The target was UPF0102 protein HUU30_16570, from Pseudomonadota.

Target sequence: MDTKGWRTPDERRGAPAARRPATKPVGDAAEQRALAHLQRQGLELLERNYRLAGGPRVRGAEIDLILREPDGTLVFVEVRARHDRRAGGAAASVTAAKQRRIVRAAQHYLMRWPRLPPCRFDVVAIDGDHLQWLRAAFDAA

Starting minibinder sequence: MKRYAFTLSKEEFREFLEPFREFARRNGPGYHSLYYALSRALDEFEESEEDMVDIKIEQDNSGSTPTFQLYVYFYRSPEAA

Here is the predicted structure of the unmutated complex.
């Protein structure tokens, strides 16, 4: 594995904007597979790539997929691909810092409902042809 | 429909929220959402210049899991003004 390519994408600081769209199809493909799987399980897609902008002292955050179960429960989903798994299992590879950012974005998303729906955080781990759906993989409490 | 109302300072809200985190974790996804909403409200309260909050919670138990409406109103206590 070439770990040298994992430096922050600082090369984008002077790079043409067109290079960014050309390098995203792999990540989009994993999200599409996760979404298709979850929809087959009866979940309704509400939003993709929900972003919460950062502030002076707070990083921005993003949720890959937001879905709803038939009973109204919101499901916030992080999609992980194989190369994110070199250190361990699917749920274990979502760092505490990443979990906190996802939860913060979910907190903002929840405010659009006058009556708070129940919610949980799931992970979909994709390793080649294998897809693993980890329900309630983390909580902020 | 159950209703709860609280009047709290910032310090009292912090003290309330800490044990509520664990309670919510154990009691299911409806309480998870309530905890997240309360946690966001506390963050907002901490950044404000107000010193008191009125909190109202409406709990609906009609479904298989409870749902909640949360109302918060930050204000300055009469003695601080």
């Amino acid at each position: 594995m070439d770990t040298k390519g994992w430096r922050t994408p600082d090369e984008r600081r002077g790079a043409p904007a067109a290079r960014r769209p050309a390098t995203k199809p792999v990540g989009d493909a994993a999200e599409q597979r996760a979404l298709a799987h979850l929809q087959r399980q009866g979940l309704e897609l509400l939003e993709r790539n929900y972003r919460l902008a950062g502030g002076p002292r707070v990083r921005g955050a993003e949720i890959d997929l937001i879905l709803r179960e038939p009973d109204g429960t919101l499901v916030f989903v992080e999609v992980r691909a194989r190369h994110d798994r070199r250190a361990g299992g699917a749920a274990a590879s979502v760092t505490a810092a990443k979990q906190r950012r996802i939860v913060r974005a979910a907190q903002h998303y929840l405010m659009r409902w006058p009556r708070l729906p129940p919610c949980r955080f799931d992970v979909v781990a994709i390793d080649g042809d294998h897809l693993q759906w980890l329900r309630a993989a983390f909580d902020a409490a | 429909m159950k209703r709860y109302a609280f009047t709290l300072s910032k310090e009292e809200f912090r003290e309330f929220l800490e044990p509520f985190r664990e309670f919510a974790r154990r009691n299911g996804p409806g309480y998870h959402s309530l905890y997240y909403a309360l946690s966001r409200a506390l963050d907002e309260f901490e950044e404000s210049e107000e010193d008191m909050v009125d909190i109202k919670i409406e709990q609906d138990n009609s479904g298989s899991t409870p749902t909640f409406q949360l109302y918060v109103y930050f204000y300055r206590s009469p003695e601080a003004a």

All structures and binding outcomes here were predicted by computation, and none was measured.

The first variant changed arginine 40 to leucine in the binder's second helix, where the arginine lay against His108 and Met111 of a target helix. Taken alone, the edit was predicted to give tighter binding than the starting design. Leu40 kept both contacts and added the target's Gln107. Elsewhere, binder Tyr71 met target Trp6 and Thr8, and binder Val72 formed a backbone hydrogen bond with target Arg7. A compact, nonpolar side chain probably suited the surface around Met111 better than a flexible, charged one. This variant became the template, the design on which further edits were made.

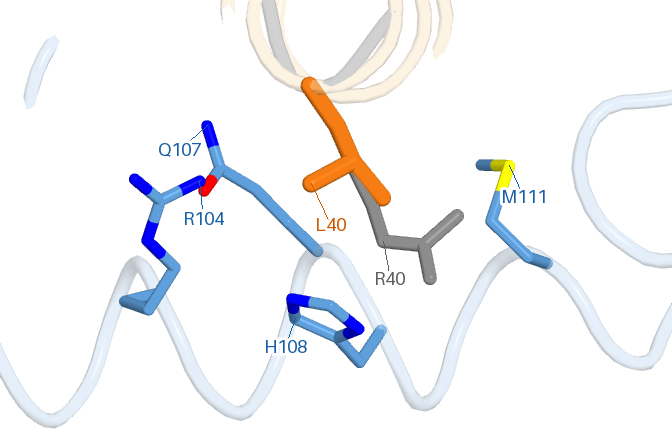
Arginine 40 to leucine, with the old side chain in gray, the new one in orange, and target Arg104, Gln107, His108 and Met111 in blue. The close-ups each come from a single predicted structure, whose polar contacts are dashed; the discussion ignores those that don't recur across predictions.

In the same helix, alanine 37 to tryptophan replaced a methyl group that touched the target's Met111 and Leu116. Predicted affinity fell far below the template's. No reliable bound arrangement emerged, so there were no new contacts to inspect. The neighbors were hydrophobic, but there was probably too little space between them for an indole ring.

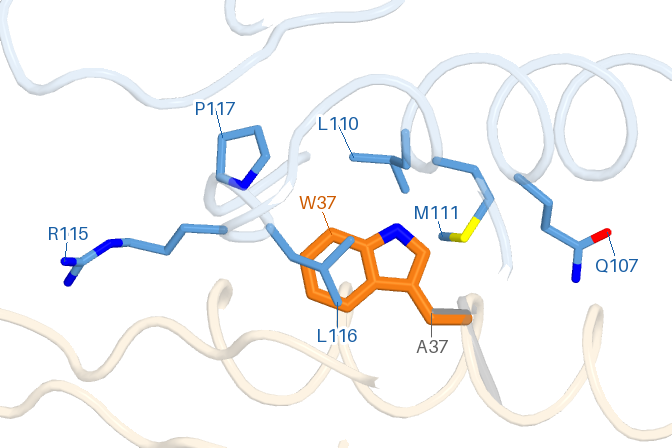
Alanine 37 to tryptophan, near target Leu110, Met111 and Leu116.

Next door, tyrosine 36 to tryptophan altered a residue surrounded by the target's Val103, Gln107, Leu110, Cys119, Phe121 and Ala140. The tyrosine also hydrogen-bonded to the backbone of Ala140 and, through its own backbone, to Gln107. In the model, the edit left the binder much worse at binding, with its position on the target uncertain. The larger ring system may have overfilled an already crowded site.

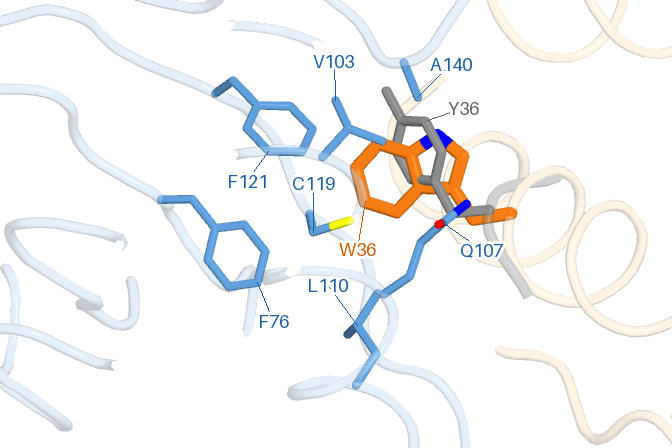
Tyrosine 36 to tryptophan, among target Val103, Gln107, Leu110, Cys119, Phe121 and Ala140.

On the binder's third strand, tyrosine 71 to glutamine removed a ring that rested on the target's Trp6 and Thr8. Judged against the template, computed binding was greatly diminished, and the complex could not be modelled with confidence. A flexible amide was perhaps a poor substitute for a broad aromatic face against this target loop.

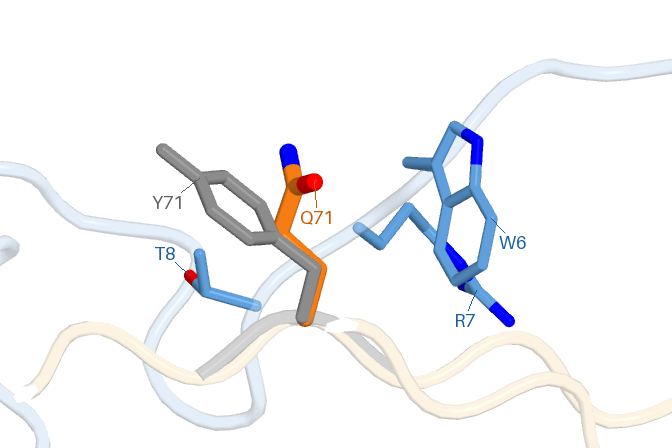
Tyrosine 71 to glutamine, beside target Trp6, Arg7 and Thr8.

Serine 33 to phenylalanine changed a second-helix residue that touched target Leu110 and hydrogen-bonded to the backbone of Pro117 and Cys119. On its own, this edit was expected to make the binder hold on far less tightly than the template. It yielded no dependable placement. Phenylalanine has no hydroxyl and is much bigger than serine, so lost hydrogen bonding, crowding or both could have been responsible.

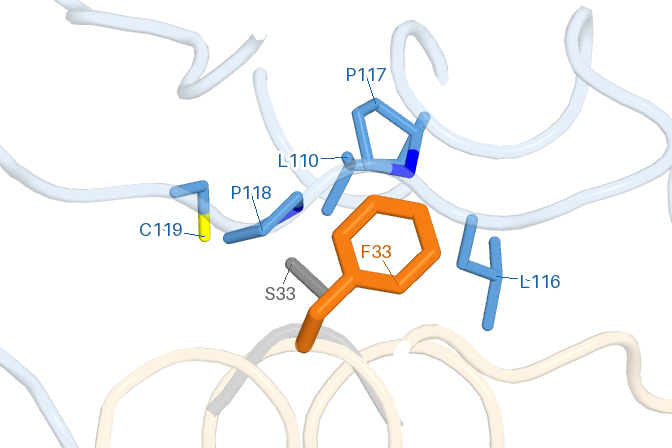
Serine 33 to phenylalanine, with target Leu110 and Leu116 through Cys119.

Aspartate 60 to asparagine, in the binder's second strand, neutralized a residue that only grazed the target's Arg115. The affinity prediction was a steep decline from the template, without a trustworthy complex. So slight a contact did not explain so large an effect, although attraction between opposite charges can act without close packing and may have contributed.

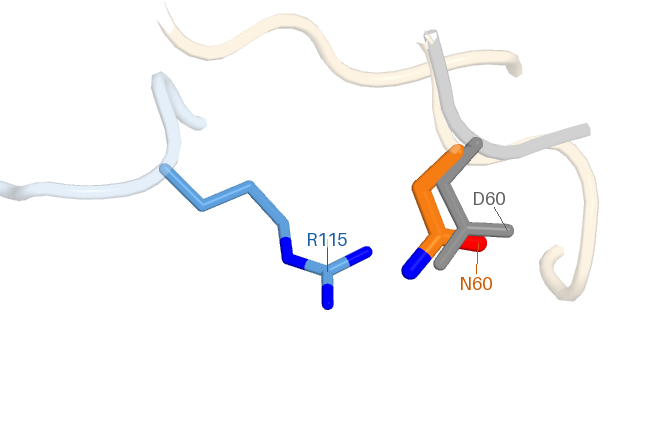
Aspartate 60 to asparagine, with target Arg115.

In the binder's first helix, arginine 25 to tryptophan replaced a side chain lying against Ala141, the end of the target chain. As modelled, the binder appeared far poorer at binding and had no well-defined place on the target. Arginine's positive charge plausibly suited the chain terminus and the target's nearby Asp139 in a way that a bulky, neutral ring could not.

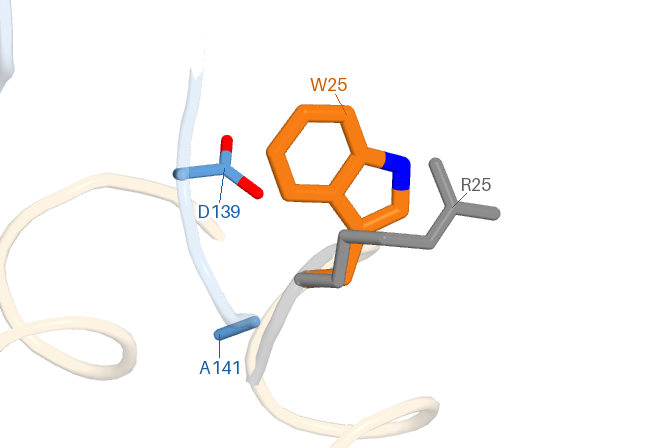
Arginine 25 to tryptophan, near target Asp139 and Ala141.

Serine 77 to phenylalanine fell in a binder loop that had no consistent contact with the target. Compared with the template, it brought essentially no change in predicted binding. The phenylalanine found no lasting partner either, and a contact between binder Tyr73 and target Lys4 disappeared at no evident cost. Position 77 probably lay too far outside the interface for added hydrophobic surface to help, and the edit was not kept.

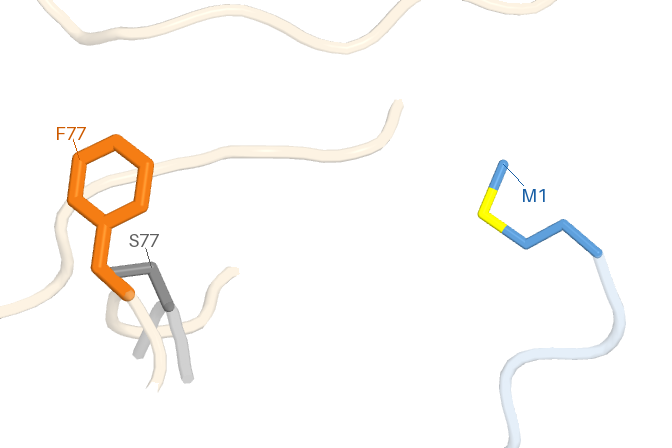
Serine 77 to phenylalanine, with target Met1.

Serine 33 to valine returned to the binder residue that hydrogen-bonded to the target backbone at Pro117 and Cys119. By itself, the edit was predicted to loosen binding greatly relative to the template, and no convincing complex formed. Valine is much smaller than phenylalanine, which suggested that the missing hydroxyl mattered, though even its branched shape might have been too wide here.

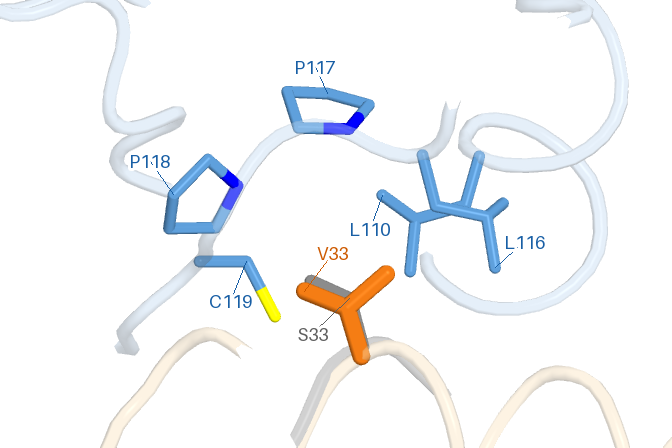
Serine 33 to valine, beside target Leu110, Pro117 and Cys119.

Leucine 40 to threonine changed the second-helix residue that now covered the target's Gln107, His108 and Met111. Estimated affinity dropped sharply from the template's, and the binding geometry was unresolved. Both leucine and the stem of arginine can extend nonpolar carbon toward this patch. Threonine is shorter, polar and less favorable in a helix, any of which could have hurt.

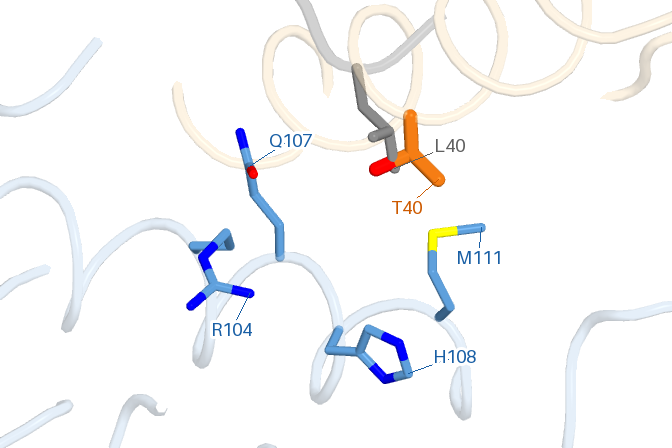
Leucine 40 to threonine, facing target Arg104, Gln107, His108 and Met111.

On the binder's second strand, lysine 56 to tyrosine replaced a side chain that leaned on the target's Trp6. In the model, this left the binder much less able to bind, with no credible docked structure. Lysine can lay its flexible chain and positive charge against an indole ring, and the stiffer tyrosine may have been unable to reproduce that fit.

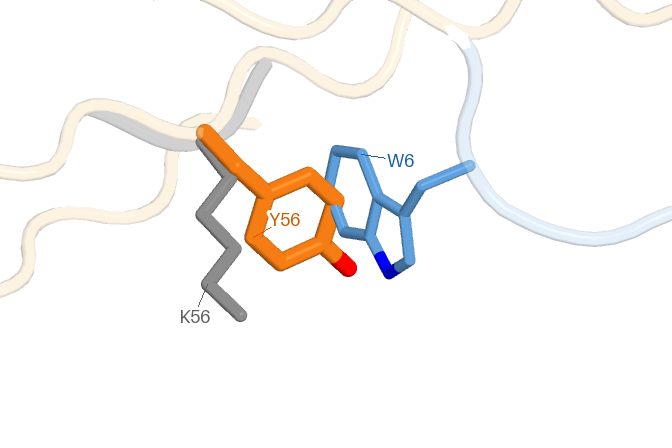
Lysine 56 to tyrosine, next to target Trp6.

Threonine 67 to aspartate put a negative charge on the binder's third strand, where the threonine touched target Arg115 and Pro118. Set against the template, predicted binding was much weaker, and the binder could not be placed reliably. A nearby arginine did not guarantee a useful salt bridge. Aspartate may have packed poorly against the proline, and it generally favors strands less than threonine does.

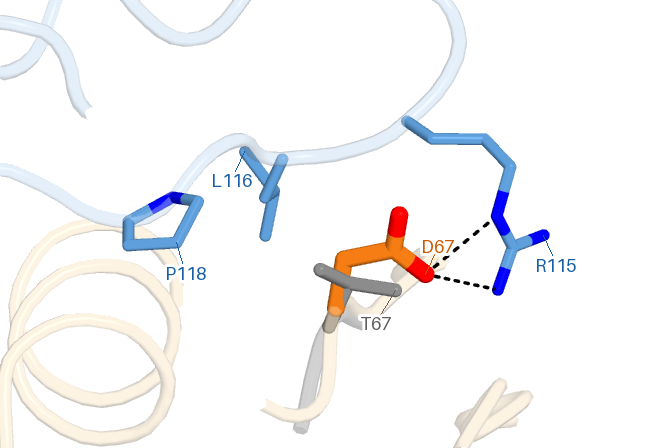
Threonine 67 to aspartate, near target Arg115, Leu116 and Pro118.

Serine 33 to isoleucine again replaced the binder's small hydrogen-bonding residue beside target Leu110, Pro117 and Cys119. Taken alone, this variant was expected to bind far less tightly than the template, and its bound arrangement stayed uncertain. Together with phenylalanine and valine, it pointed to a need for a small, polar side chain. All three added bulk and removed the hydroxyl, so those effects could not be separated.

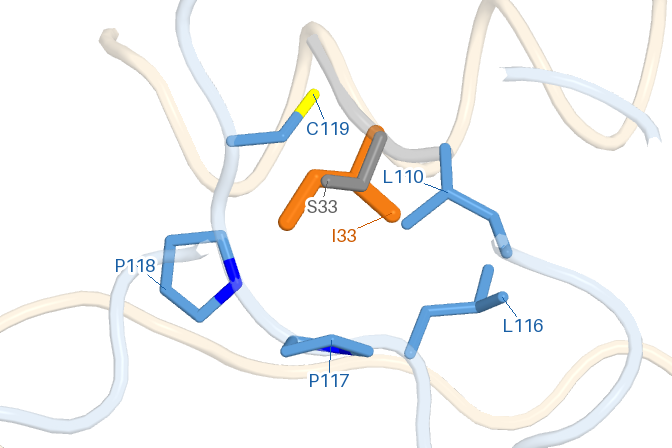
Serine 33 to isoleucine, with target Leu110 and Leu116 through Cys119.

Arginine 25 to methionine put a flexible, uncharged side chain at the first-helix position that contacted target Ala141. The computed affinity showed a large decline from the template, and no clear binding mode emerged. Since slender methionine and bulky tryptophan both fared badly, losing arginine's charge or hydrogen-bonding tip seemed a likelier cause than crowding.

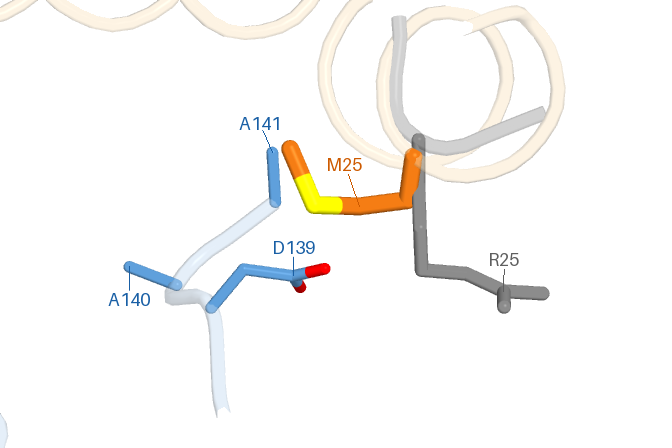
Arginine 25 to methionine, beside target Asp139, Ala140 and Ala141.

Tyrosine 35 to serine shortened a residue in the binder's second helix that only brushed the target's Ala140. The modelled binder came out far worse at binding, with no secure position on the target. That marginal contact did not account for the loss. The ring may instead have supported the binder's own fold.

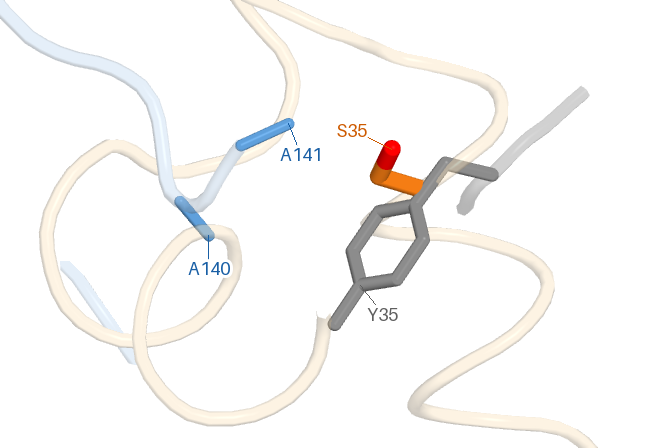
Tyrosine 35 to serine, near target Ala140 and Ala141.

Tyrosine 36 to leucine put a smaller, aliphatic binder residue into the site lined by target Val103, Gln107, Leu110, Cys119, Phe121 and Ala140. Judged against the template, it conferred greatly improved predicted binding. Leu36 still packed against Gln107, Leu110, Phe121 and Ala140 and kept its backbone hydrogen bond to Gln107, but gave up Val103, Cys119 and the hydrogen bond to Ala140.

The binder also shifted. Its His32 now lay against target Phe121 and Asp139 and hydrogen-bonded to the Ala140 backbone, while its Tyr71 and Val72 lost their contacts with target Trp6, Arg7 and Thr8. The smaller side chain may have let the helix settle more favorably, which would also fit the poor result with tryptophan. This variant, carrying Leu36 and Leu40, became the template.

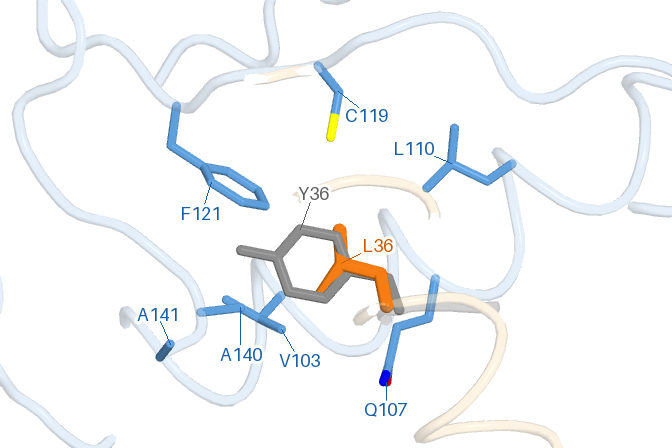
Tyrosine 36 to leucine, among target Val103, Gln107, Leu110, Cys119, Phe121 and Ala140.

Leucine 70 to tyrosine changed a third-strand residue that, in this template, sat against the target's Trp6. As a single edit, it was predicted to weaken binding greatly, and it gave no dependable complex. The longer, more rigid side chain with its polar tip may not have fitted between the binder and the tryptophan.

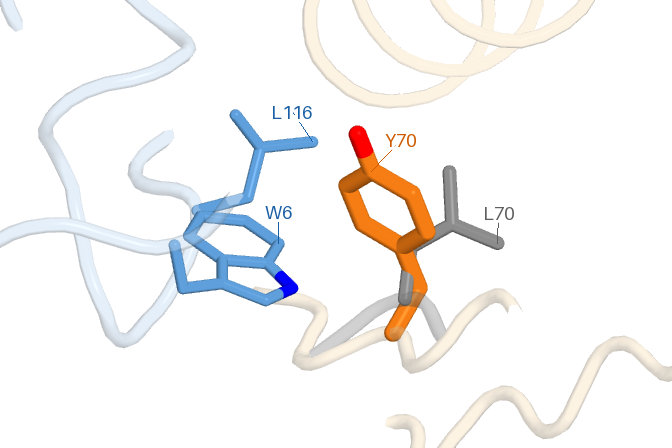
Leucine 70 to tyrosine, with target Trp6 and Leu116.

On the same strand, glutamine 69 to valine replaced a residue that touched target Pro114 and Arg115 and hydrogen-bonded to the latter. Predicted affinity improved over the template. Val69 kept only the packing against Arg115, while binder Tyr73 gained a contact with target Thr3. The reduced contacts at position 69 did not explain the gain, but valine favors strands and may have steadied this one, where the adjacent Phe68 paired with the backbone of target Leu116. The edit was kept.

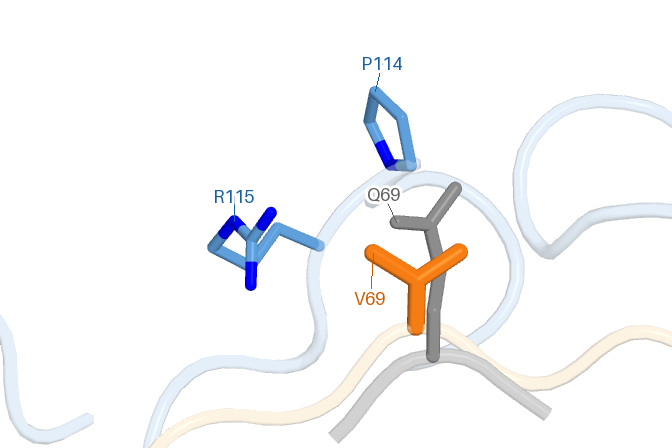
Glutamine 69 to valine, beside target Pro114 and Arg115.

The best design overall combined arginine 40 to leucine, tyrosine 36 to leucine and glutamine 69 to valine. It was predicted to bind far better than the starting design, and its interface was modelled with confidence.

Final sequence: MKRYAFTLSKEEFREFLEPFREFARRNGPGYHSLYLALSLALDEFEESEEDMVDIKIEQDNSGSTPTFVLYVYFYRSPEAA

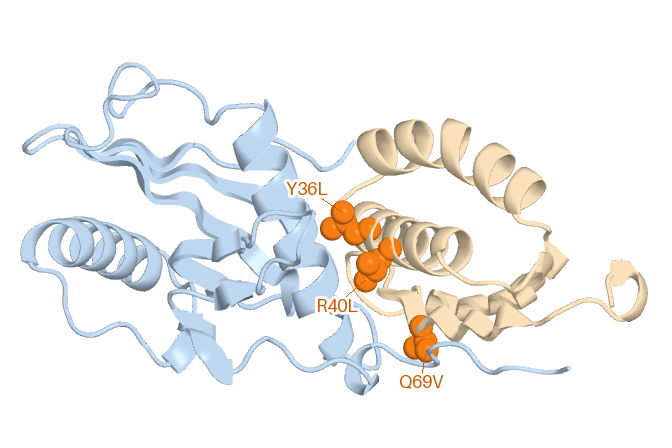
The whole final complex, with the target in pale blue, the binder in pale orange, and the side chains that differ from the start as orange spheres.

For this target, the predictions favored a binder helix with medium-sized nonpolar side chains: Leu36 against target Gln107, Leu110, Phe121 and Ala140, and Leu40 against target Gln107, His108 and Met111. Beside them, they favored small residues, with Ala37 at target Leu116 and Ser33 hydrogen-bonding to the target backbone at Pro117 and Cys119. Binder His32 added further bonds to the target backbone, though it was never varied. Arginine was preferred at binder position 25, and in the final complex it formed a salt bridge with target Asp139.

Along the binder's third strand, the predictions favored strand-forming Thr67 and Val69 against target Arg115, flanking the backbone pairing at Phe68, and Leu70 against target Trp6. They argued against larger rings at binder positions 36 and 70, bulk at 37, larger hydrophobic residues at 33, a short polar residue at 40, a negative charge at 67 and neutral replacements at 25. They also favored keeping the binder's Tyr35, Lys56, Asp60 and Tyr71, where the one substitution tried at each was costly even when the direct contact looked minor.